# Designing a minibinder against Jonesia FliW

Target, flagellar assembly factor FliW from Jonesia: MTIPHTLTFLAPLPGIGVMNEVTVEPLDDAGLLFAARDQSDRRLFLLDPAPYFQDYTPTLTGETLSELGTDTPDIYVIVTPGGEHSGPSANLLAPIAVNPVSHAALQVILADEWPVRAPLTAA

Starting binder, 65 residues: SLSRVIRILIEYRRKAKKKAKKLMKKNGLKSVSELIKKFPEVKNYLPPFLPGNSESELDEYFGFN

This is the structural model for those sequences.
């Protein structure tokens, strides 16, 4: 799974707002962690969740897949470095779904119960 | 590796806190809230977090004041 160097968000991200186009830079050698920056230089951290959360099986609606223009989106999750009292965590409830051909992206709030702050742990 | 991702995220937080602290000291500011008010671009190097009472939460998260 390879993330495009540019993503185009089709709608505002829930809780974060409008980002439009973002540029994506890998932060680690294995291609798991990325920085995504918009035109205002706001930054998100994105993670390939598969190596960290092997039981993570997000189900996207047909409407979402149609809007993205693909039946086979790549899935990334937003991670936060944490604060004074918390470690790094991933939002598994609201993944980023990416069309790898068109580079269209959406943040989707899943219907299933997934944690908003899943701790990152070594596998 | 997975532990390397964790280390990168923790170091990024430490660097952001250190940079904010230097700017606060240089400009005689006592809180991250005052820093962002005066230099709005500082939000671009701080980690994003969920909406809420963000100004006082930022000060507590970084241990300022």
């Amino acid at each position: 799974m390879t993330i495009p160097h540019t993503l185009t968000f089709l709608a505002p991200l829930p809780g974060i707002g409008v980002m439009n186009e973002v540029t994506v830079e890998p932060l680690d050698d294995a291609g798991l962690l990325f920085a995504a920056r918009d035109q205002s230089d706001r930054r998100l951290f994105l993670l390939d969740p598969a190596p960290y959360f092997q039981d993570y099986t997000p189900t996207l609606t047909g409407e979402t897949l149609s809007e993205l223009g693909t039946d086979t989106p790549d899935i990334y999750v937003i991670v936060t470095p944490g604060g004074e009292h918390s470690g790094p965590s991933a939002n598994l409830l609201a993944p980023i779904a990416v069309n790898p051909v068109s580079h269209a992206a959406l943040q989707v709030i899943l219907a299933d119960e997934w944690p908003v702050r899943a701790p990152l742990t070594a596998a | 590796s997975l532990s390397r991702v964790i280390r990168i995220l923790i170091e990024y937080r430490r660097k952001a806190k250190k940079k904010a602290k230097k700017l606060m000291k240089k400009n005689g500011l006592k809180s991250v809230s005052e820093l962002i008010k005066k230099f709005p671009e500082v939000k671009n190097y701080l980690p994003p977090f969920l909406p809420g009472n963000s100004e006082s939460e930022l000060d507590e998260y970084f241990g300022f004041n």

The site centred on a hydrophobic patch formed by target Leu33, Phe45, Val79, Pro81 and Pro88. Beside it lay the target's Gly82–Gly83–Glu84 loop and a strand carrying Arg42, Arg43 and Leu44. Binder helix 1 covered the patch, helix 3 met the strand, and helix 4 reached the loop.

All structures and binding effects here came from computation, not measurement. Each candidate was made by editing the working design, meaning the best binder up to that point.

## The hydrophobic patch and its rim

With p.Leu9Gln and p.Asn44Gln, the predicted affinity of the binder fell sharply. Binder Leu9 had sat in the middle of the patch, while the backbone of Asn44 had hydrogen-bonded to target Arg43. The candidate could not be placed reliably on the target. Burying a polar amide at position 9 was a plausible cause, though the pairing left the blame unassigned.

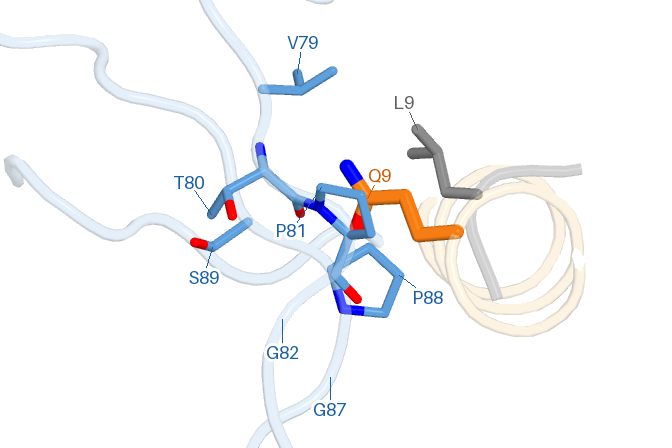
The p.Leu9Gln candidate overlaid on the earlier pose, with the old side chain gray, the new one orange, and target residues including Val79, Pro81 and Pro88 blue. Dashes in these pictures mark polar contacts in a single prediction; a bond that most other predictions lack is treated as absent in the text.

For p.Arg13Ile with p.Tyr45Pro, the predicted outcome was a loss of affinity. Binder Arg13 had hydrogen-bonded to the backbone of target Gly83, and binder Tyr45 had only grazed target Arg43. No dependable pose emerged. Isoleucine's side chain cannot make that bond and proline tends to break helices, so either edit could have contributed.

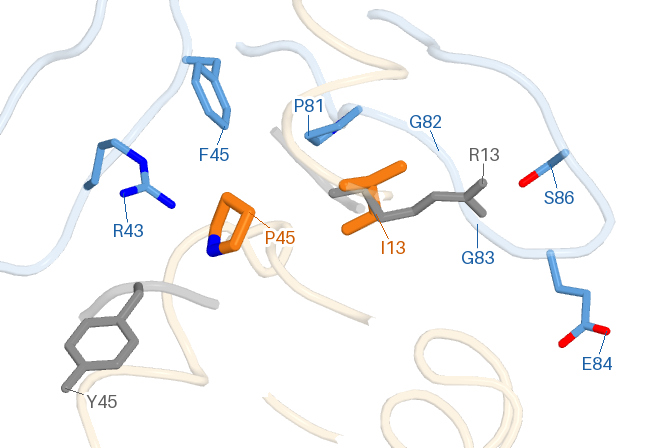
The edits p.Arg13Ile and p.Tyr45Pro, with target Arg43, Phe45, Gly83 and Glu84.

On p.Leu9Val, modelled binding suffered, and the binding pose was uncertain. Valine is hydrophobic but shorter than leucine and less comfortable in a helix. It probably could not span the patch from target Leu33 to Pro88 as binder Leu9 had.

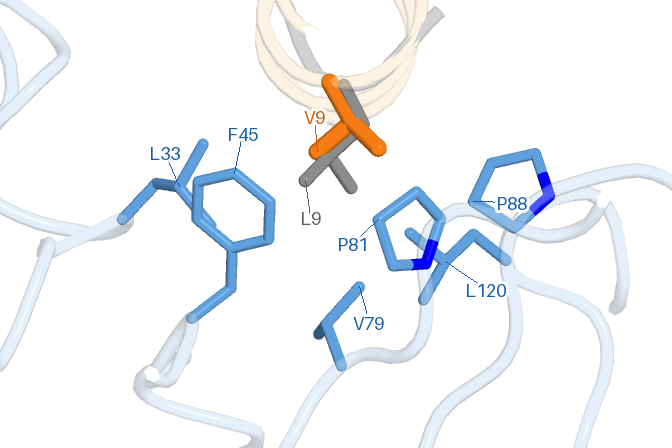
The edit p.Leu9Val among target Leu33, Phe45, Val79, Pro81 and Pro88.

With p.Tyr61His, computed affinity stayed about where it was. This helix 4 position kept its main-chain hydrogen bond with target Glu84, and histidine added packing and hydrogen bonds to the backbone of Gly82 and Gly83. Those bonds may only have repaid the cost of displacing water. The starting binder remained the working design.

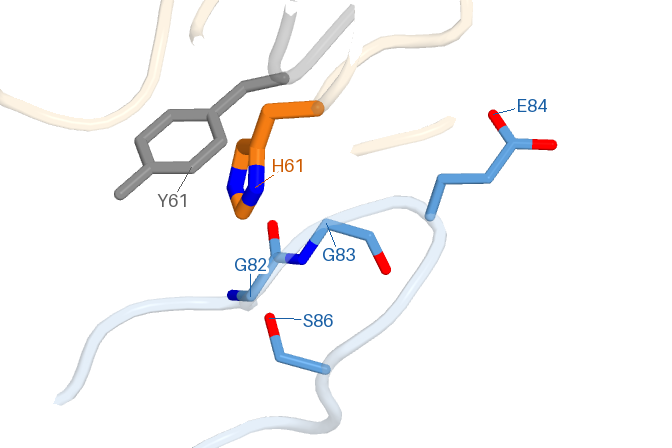
The edit p.Tyr61His beside target Gly82, Gly83 and Glu84.

For p.Arg13Phe, the prediction was a gain of affinity. The binder gave up arginine's hydrogen bond to target Gly83 and laid a ring against Gly83 and Glu84. Glycine leaves its backbone exposed, which probably suited a flat aromatic face. Elsewhere, binder Val5, Glu60 and Tyr61 gained contacts, while Pro47 and Pro51 lost some. This candidate became the working design.

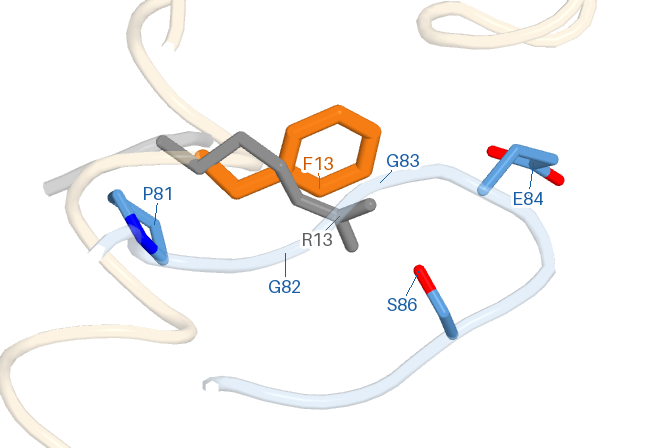
The edit p.Arg13Phe at the target loop from Pro81 to Glu84.

On p.Phe49Asp, predicted binding was essentially unaffected. In helix 3, a ring resting on target Thr80 gave way to a carboxylate that formed a salt bridge with target Arg117. The charge pair was apparently worth about as much as the packing it replaced, and the edit was not kept.

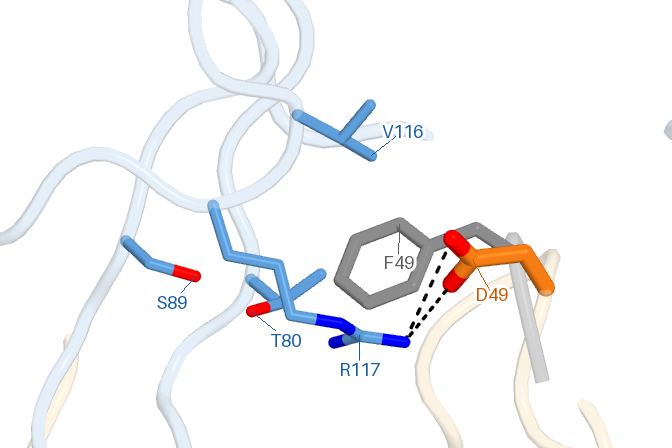
The edit p.Phe49Asp near target Thr80, Val116 and Arg117.

With p.Val5Phe, expected affinity fell steeply. Binder Val5, in helix 1, had nestled among target Asp28, Leu32, Leu33 and Tyr52. The candidate had no trustworthy pose, suggesting that this recess was too small for a ring.

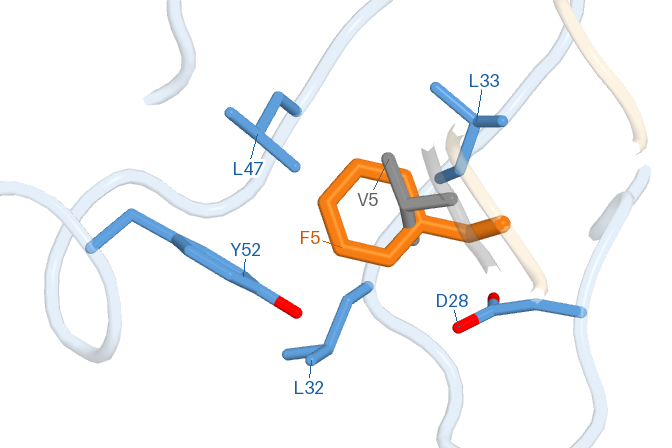
The edit p.Val5Phe among target Asp28, Leu32, Leu33 and Tyr52.

## The Arg43 strand and the binder's flanks

For p.Pro47Leu, the predicted outcome was a large gain of affinity. Binder Pro47 had leaned on target Thr80, whereas leucine lay against Arg42 and Leu44 of the strand. Binder Asn44 also gained a hydrogen bond to the backbone of target Ser40, and binder Tyr12 reached target Pro81, although Glu60 and Tyr61 lost their recently gained loop contacts. Leucine offers longer hydrophobic reach and frees the backbone from proline's ring, either of which may have helped seat helix 3. The edit joined the working design.

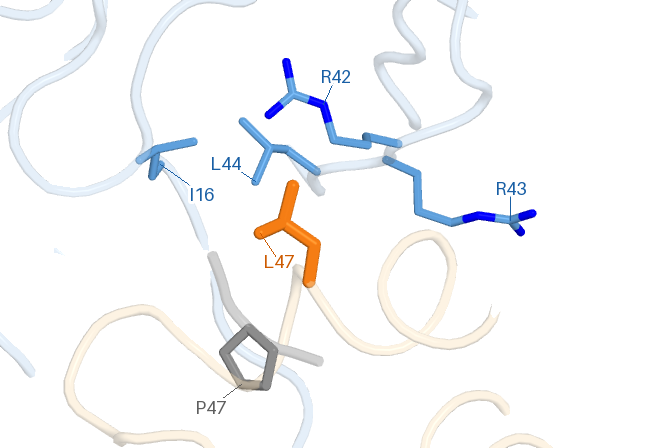
The edit p.Pro47Leu near target Ile16, Arg42 and Leu44, with the old binder overlaid on the new pose.

On p.Gly63Leu, modelled binding suffered badly. Gly63, near the binder's C-terminus, had only brushed target Glu84, and leucine found no lasting partner. Binder Leu2 and Tyr12 lost touch with target Ala122 and Pro81 respectively, while binder Ile8 gained target Leu27. These small shifts did not explain so large a loss; the tail may have needed glycine's backbone freedom.

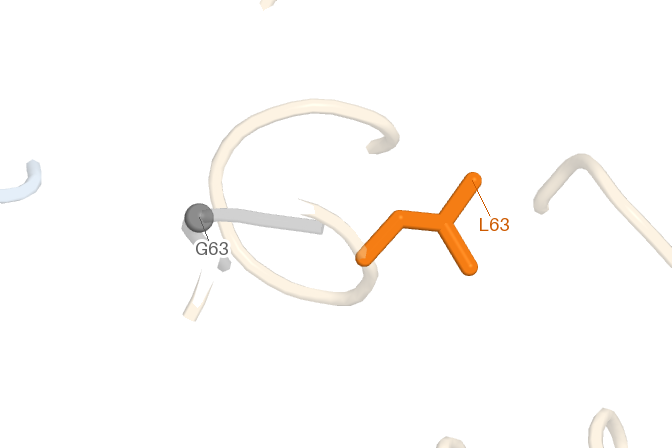
The edit p.Gly63Leu, with the old binder overlaid on the new pose and no target residue near enough to draw.

With p.Ser3Gln and p.Phe49Leu, computed affinity fell. Gln3 made fuller contact with target Ala122 than serine had, and Leu49 stayed on target Pro81, where Phe49 by then rested. However, binder Leu47 came away from target Arg42 and Leu44, and binder Tyr12 from target Arg43. Loosening along the strand probably outweighed the gains elsewhere, but could not be traced to either edit alone.

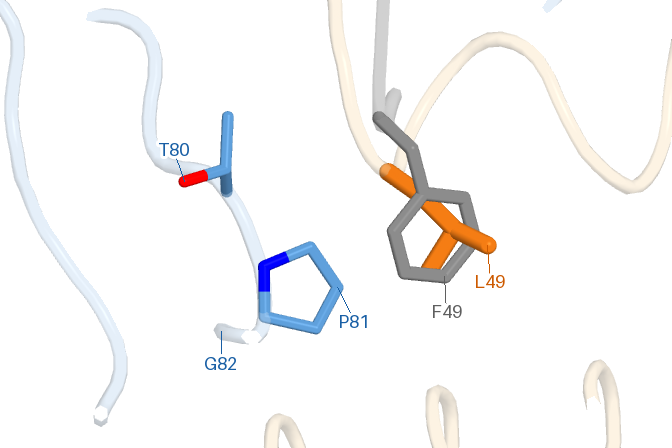
The edit p.Phe49Leu beside target Thr80, Pro81 and Gly82.

For p.Asn53Gln with p.Tyr61Phe, the prediction was a loss of affinity. Binder loop position 53 lost its faint contact with target Arg117. Phe61 still lay on target Gly82 and Gly83 and kept the main-chain bond with Glu84, but no longer touched Thr80 or hydrogen-bonded to the backbone of Pro81. The missing hydroxyl was a plausible cause, though not tested separately.

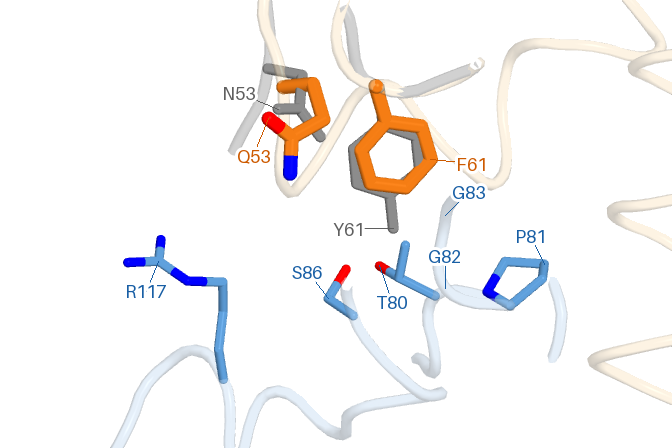
The edits p.Tyr61Phe and p.Asn53Gln, with target Thr80 to Gly83 and Arg117.

On p.Asn44Gln alone, predicted binding weakened. Binder Asn44 had hydrogen-bonded to the backbone of target Ser40, rested against Asp41 and Arg42, and paired its main chain with that of Arg43. Glutamine retained only the Asp41 contact. The same amide, held one carbon farther out, apparently no longer fitted.

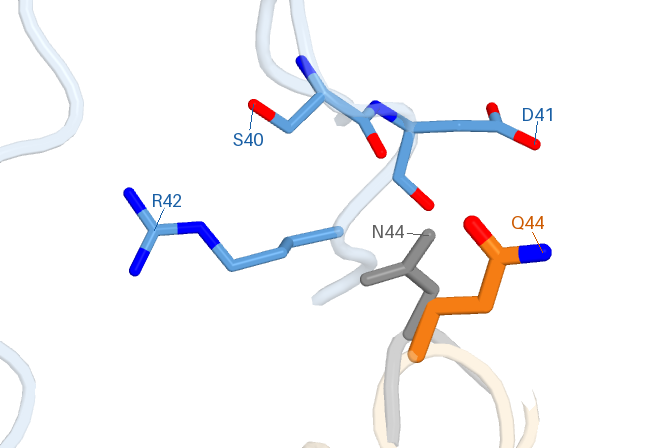
The edit p.Asn44Gln beside target Ser40, Asp41 and Arg42.

With p.Asn44Tyr and p.Phe49Asn, expected affinity dropped sharply. Tyr44 touched target Arg42 but made none of asparagine's hydrogen bonds. Asn49 left target Pro81 and bonded to the backbone of Arg43, Phe45 and Val79. Meanwhile binder Tyr12 lost target Arg43 and Pro81, and binder Leu47 lost target Arg42. The new polar contacts seemingly could not make up for the disrupted ones.

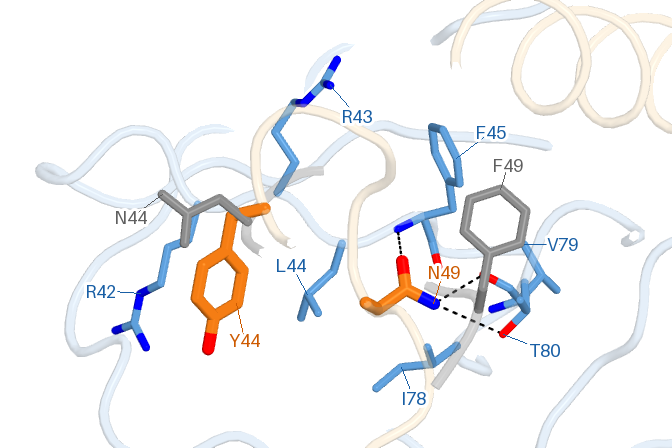
The edits p.Phe49Asn and p.Asn44Tyr near target Arg42 to Phe45 and Val79, with the old binder overlaid on the new pose.

## Helix 1 and the loop facing Arg117

For p.Leu9Ala with p.Asn53Trp, the predicted outcome was a large loss of affinity, and no reliable complex was obtained. Alanine would leave much of the hydrophobic patch uncovered, consistent with the earlier valine result. A further cost from tryptophan, where binder Asn53 had just skimmed target Arg117, could not be excluded.

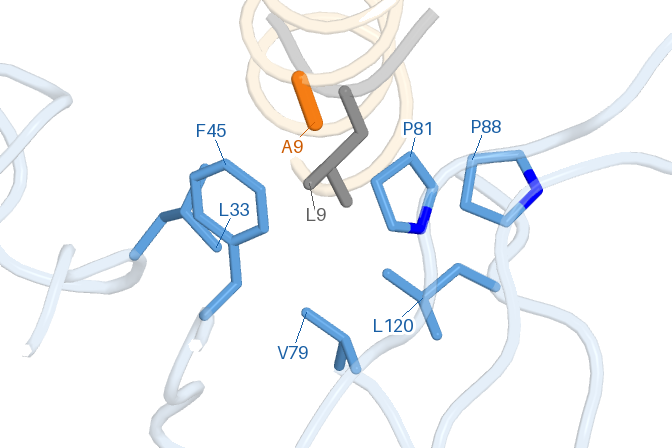
The p.Leu9Ala candidate overlaid on the earlier pose, among target Leu33, Phe45, Val79 and Pro88.

On p.Tyr45Phe with p.Gly52Tyr, modelled binding improved. Binder position 45 had no persistent target contact before or after. In the loop, the binder's new Tyr52 kept glycine's backbone hydrogen bond to target Arg117, lay against Asn91, Val116 and Arg117, and hydrogen-bonded to Asn91. Binder Tyr61 also gained a bond to the backbone of target Gly83. A ring with a polar tip seemed well matched to the mixed surface around Asn91, although neither edit was tested alone. Both entered the working design.

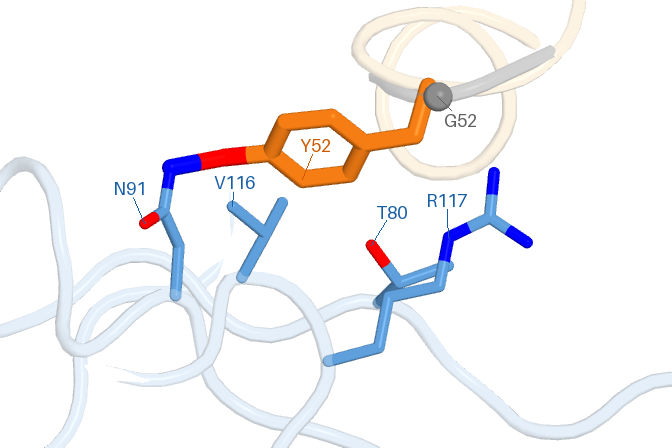
The edit p.Gly52Tyr with target Thr80, Asn91, Val116 and Arg117.

With p.Arg4Asn and p.Lys17His, computed affinity fell. Binder position 4 lost its marginal contact with target Asp29, and the salt bridge from binder Lys17 to target Glu84 dwindled to a glancing touch. Binder Val5 also lost target Leu32. Both edits removed positive charge near acidic target residues, which may have weakened the attraction.

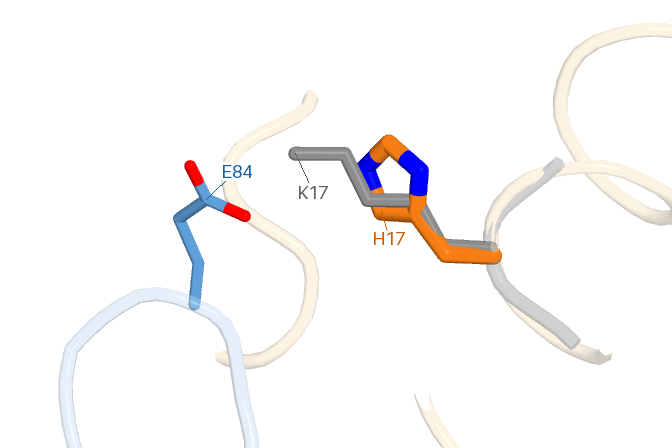
The edit p.Lys17His opposite target Glu84.

For p.Ile8Val, the prediction was a loss of affinity. The smaller side chain kept target Leu33 but exchanged Asp28 for Leu27, and binder Ile6 lost target Ala122. Removing a methyl group probably left helix 1 less snugly seated, and the edit was dropped.

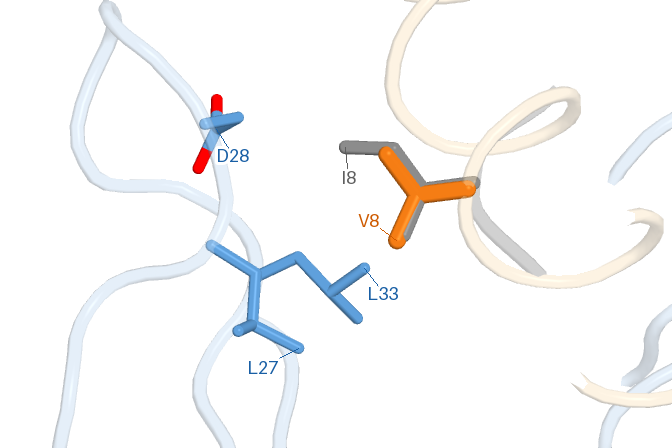
The edit p.Ile8Val beside target Leu27, Asp28 and Leu33.

## The whole interface

The best design carried p.Arg13Phe, p.Tyr45Phe, p.Pro47Leu and p.Gly52Tyr, and was predicted to bind far better than the starting binder.

Final sequence: SLSRVIRILIEYFRKAKKKAKKLMKKNGLKSVSELIKKFPEVKNFLLPFLPYNSESELDEYFGFN

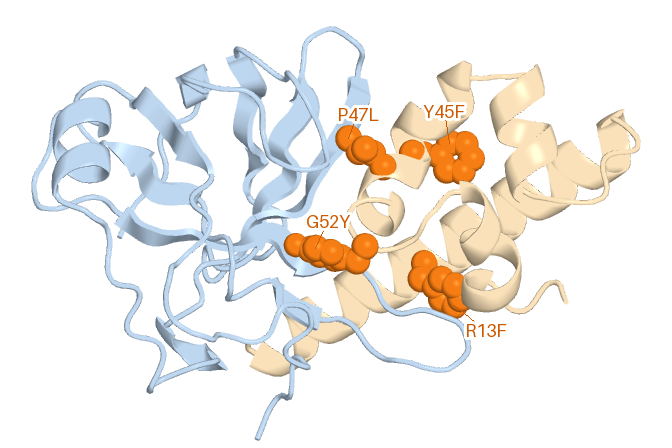
The final complex, with the target pale blue, the binder pale orange, and side chains that differ from the start as orange spheres.

On binder helix 1, the predictions favored closely fitted aliphatic side chains: valine at 5, isoleucine at 8, and leucine at 9 over the central patch. At the target's glycine loop, they favored phenylalanine at binder position 13. Lysine at 17, opposite target Glu84, was supported only by a paired edit, while position 61 accepted tyrosine or histidine, both rings able to hydrogen-bond.

Along the target strand, the predictions favored binder Asn44 for its short polar reach and Leu47 for hydrophobic packing. They also favored binder Tyr52 facing target Asn91 and Arg117, introduced together with binder Phe45. Position 49 tolerated aspartate, at least before Leu47 arrived.

The predictions argued against shrinking binder positions 8 or 9, placing a bulky ring at 5, lengthening Asn44, or replacing Gly63 with leucine. Paired edits also cautioned against polarity at 9 and against stripping positive charge from positions 4 and 17. New contacts alone did not ensure better predicted binding, particularly when existing ones along the strand were lost.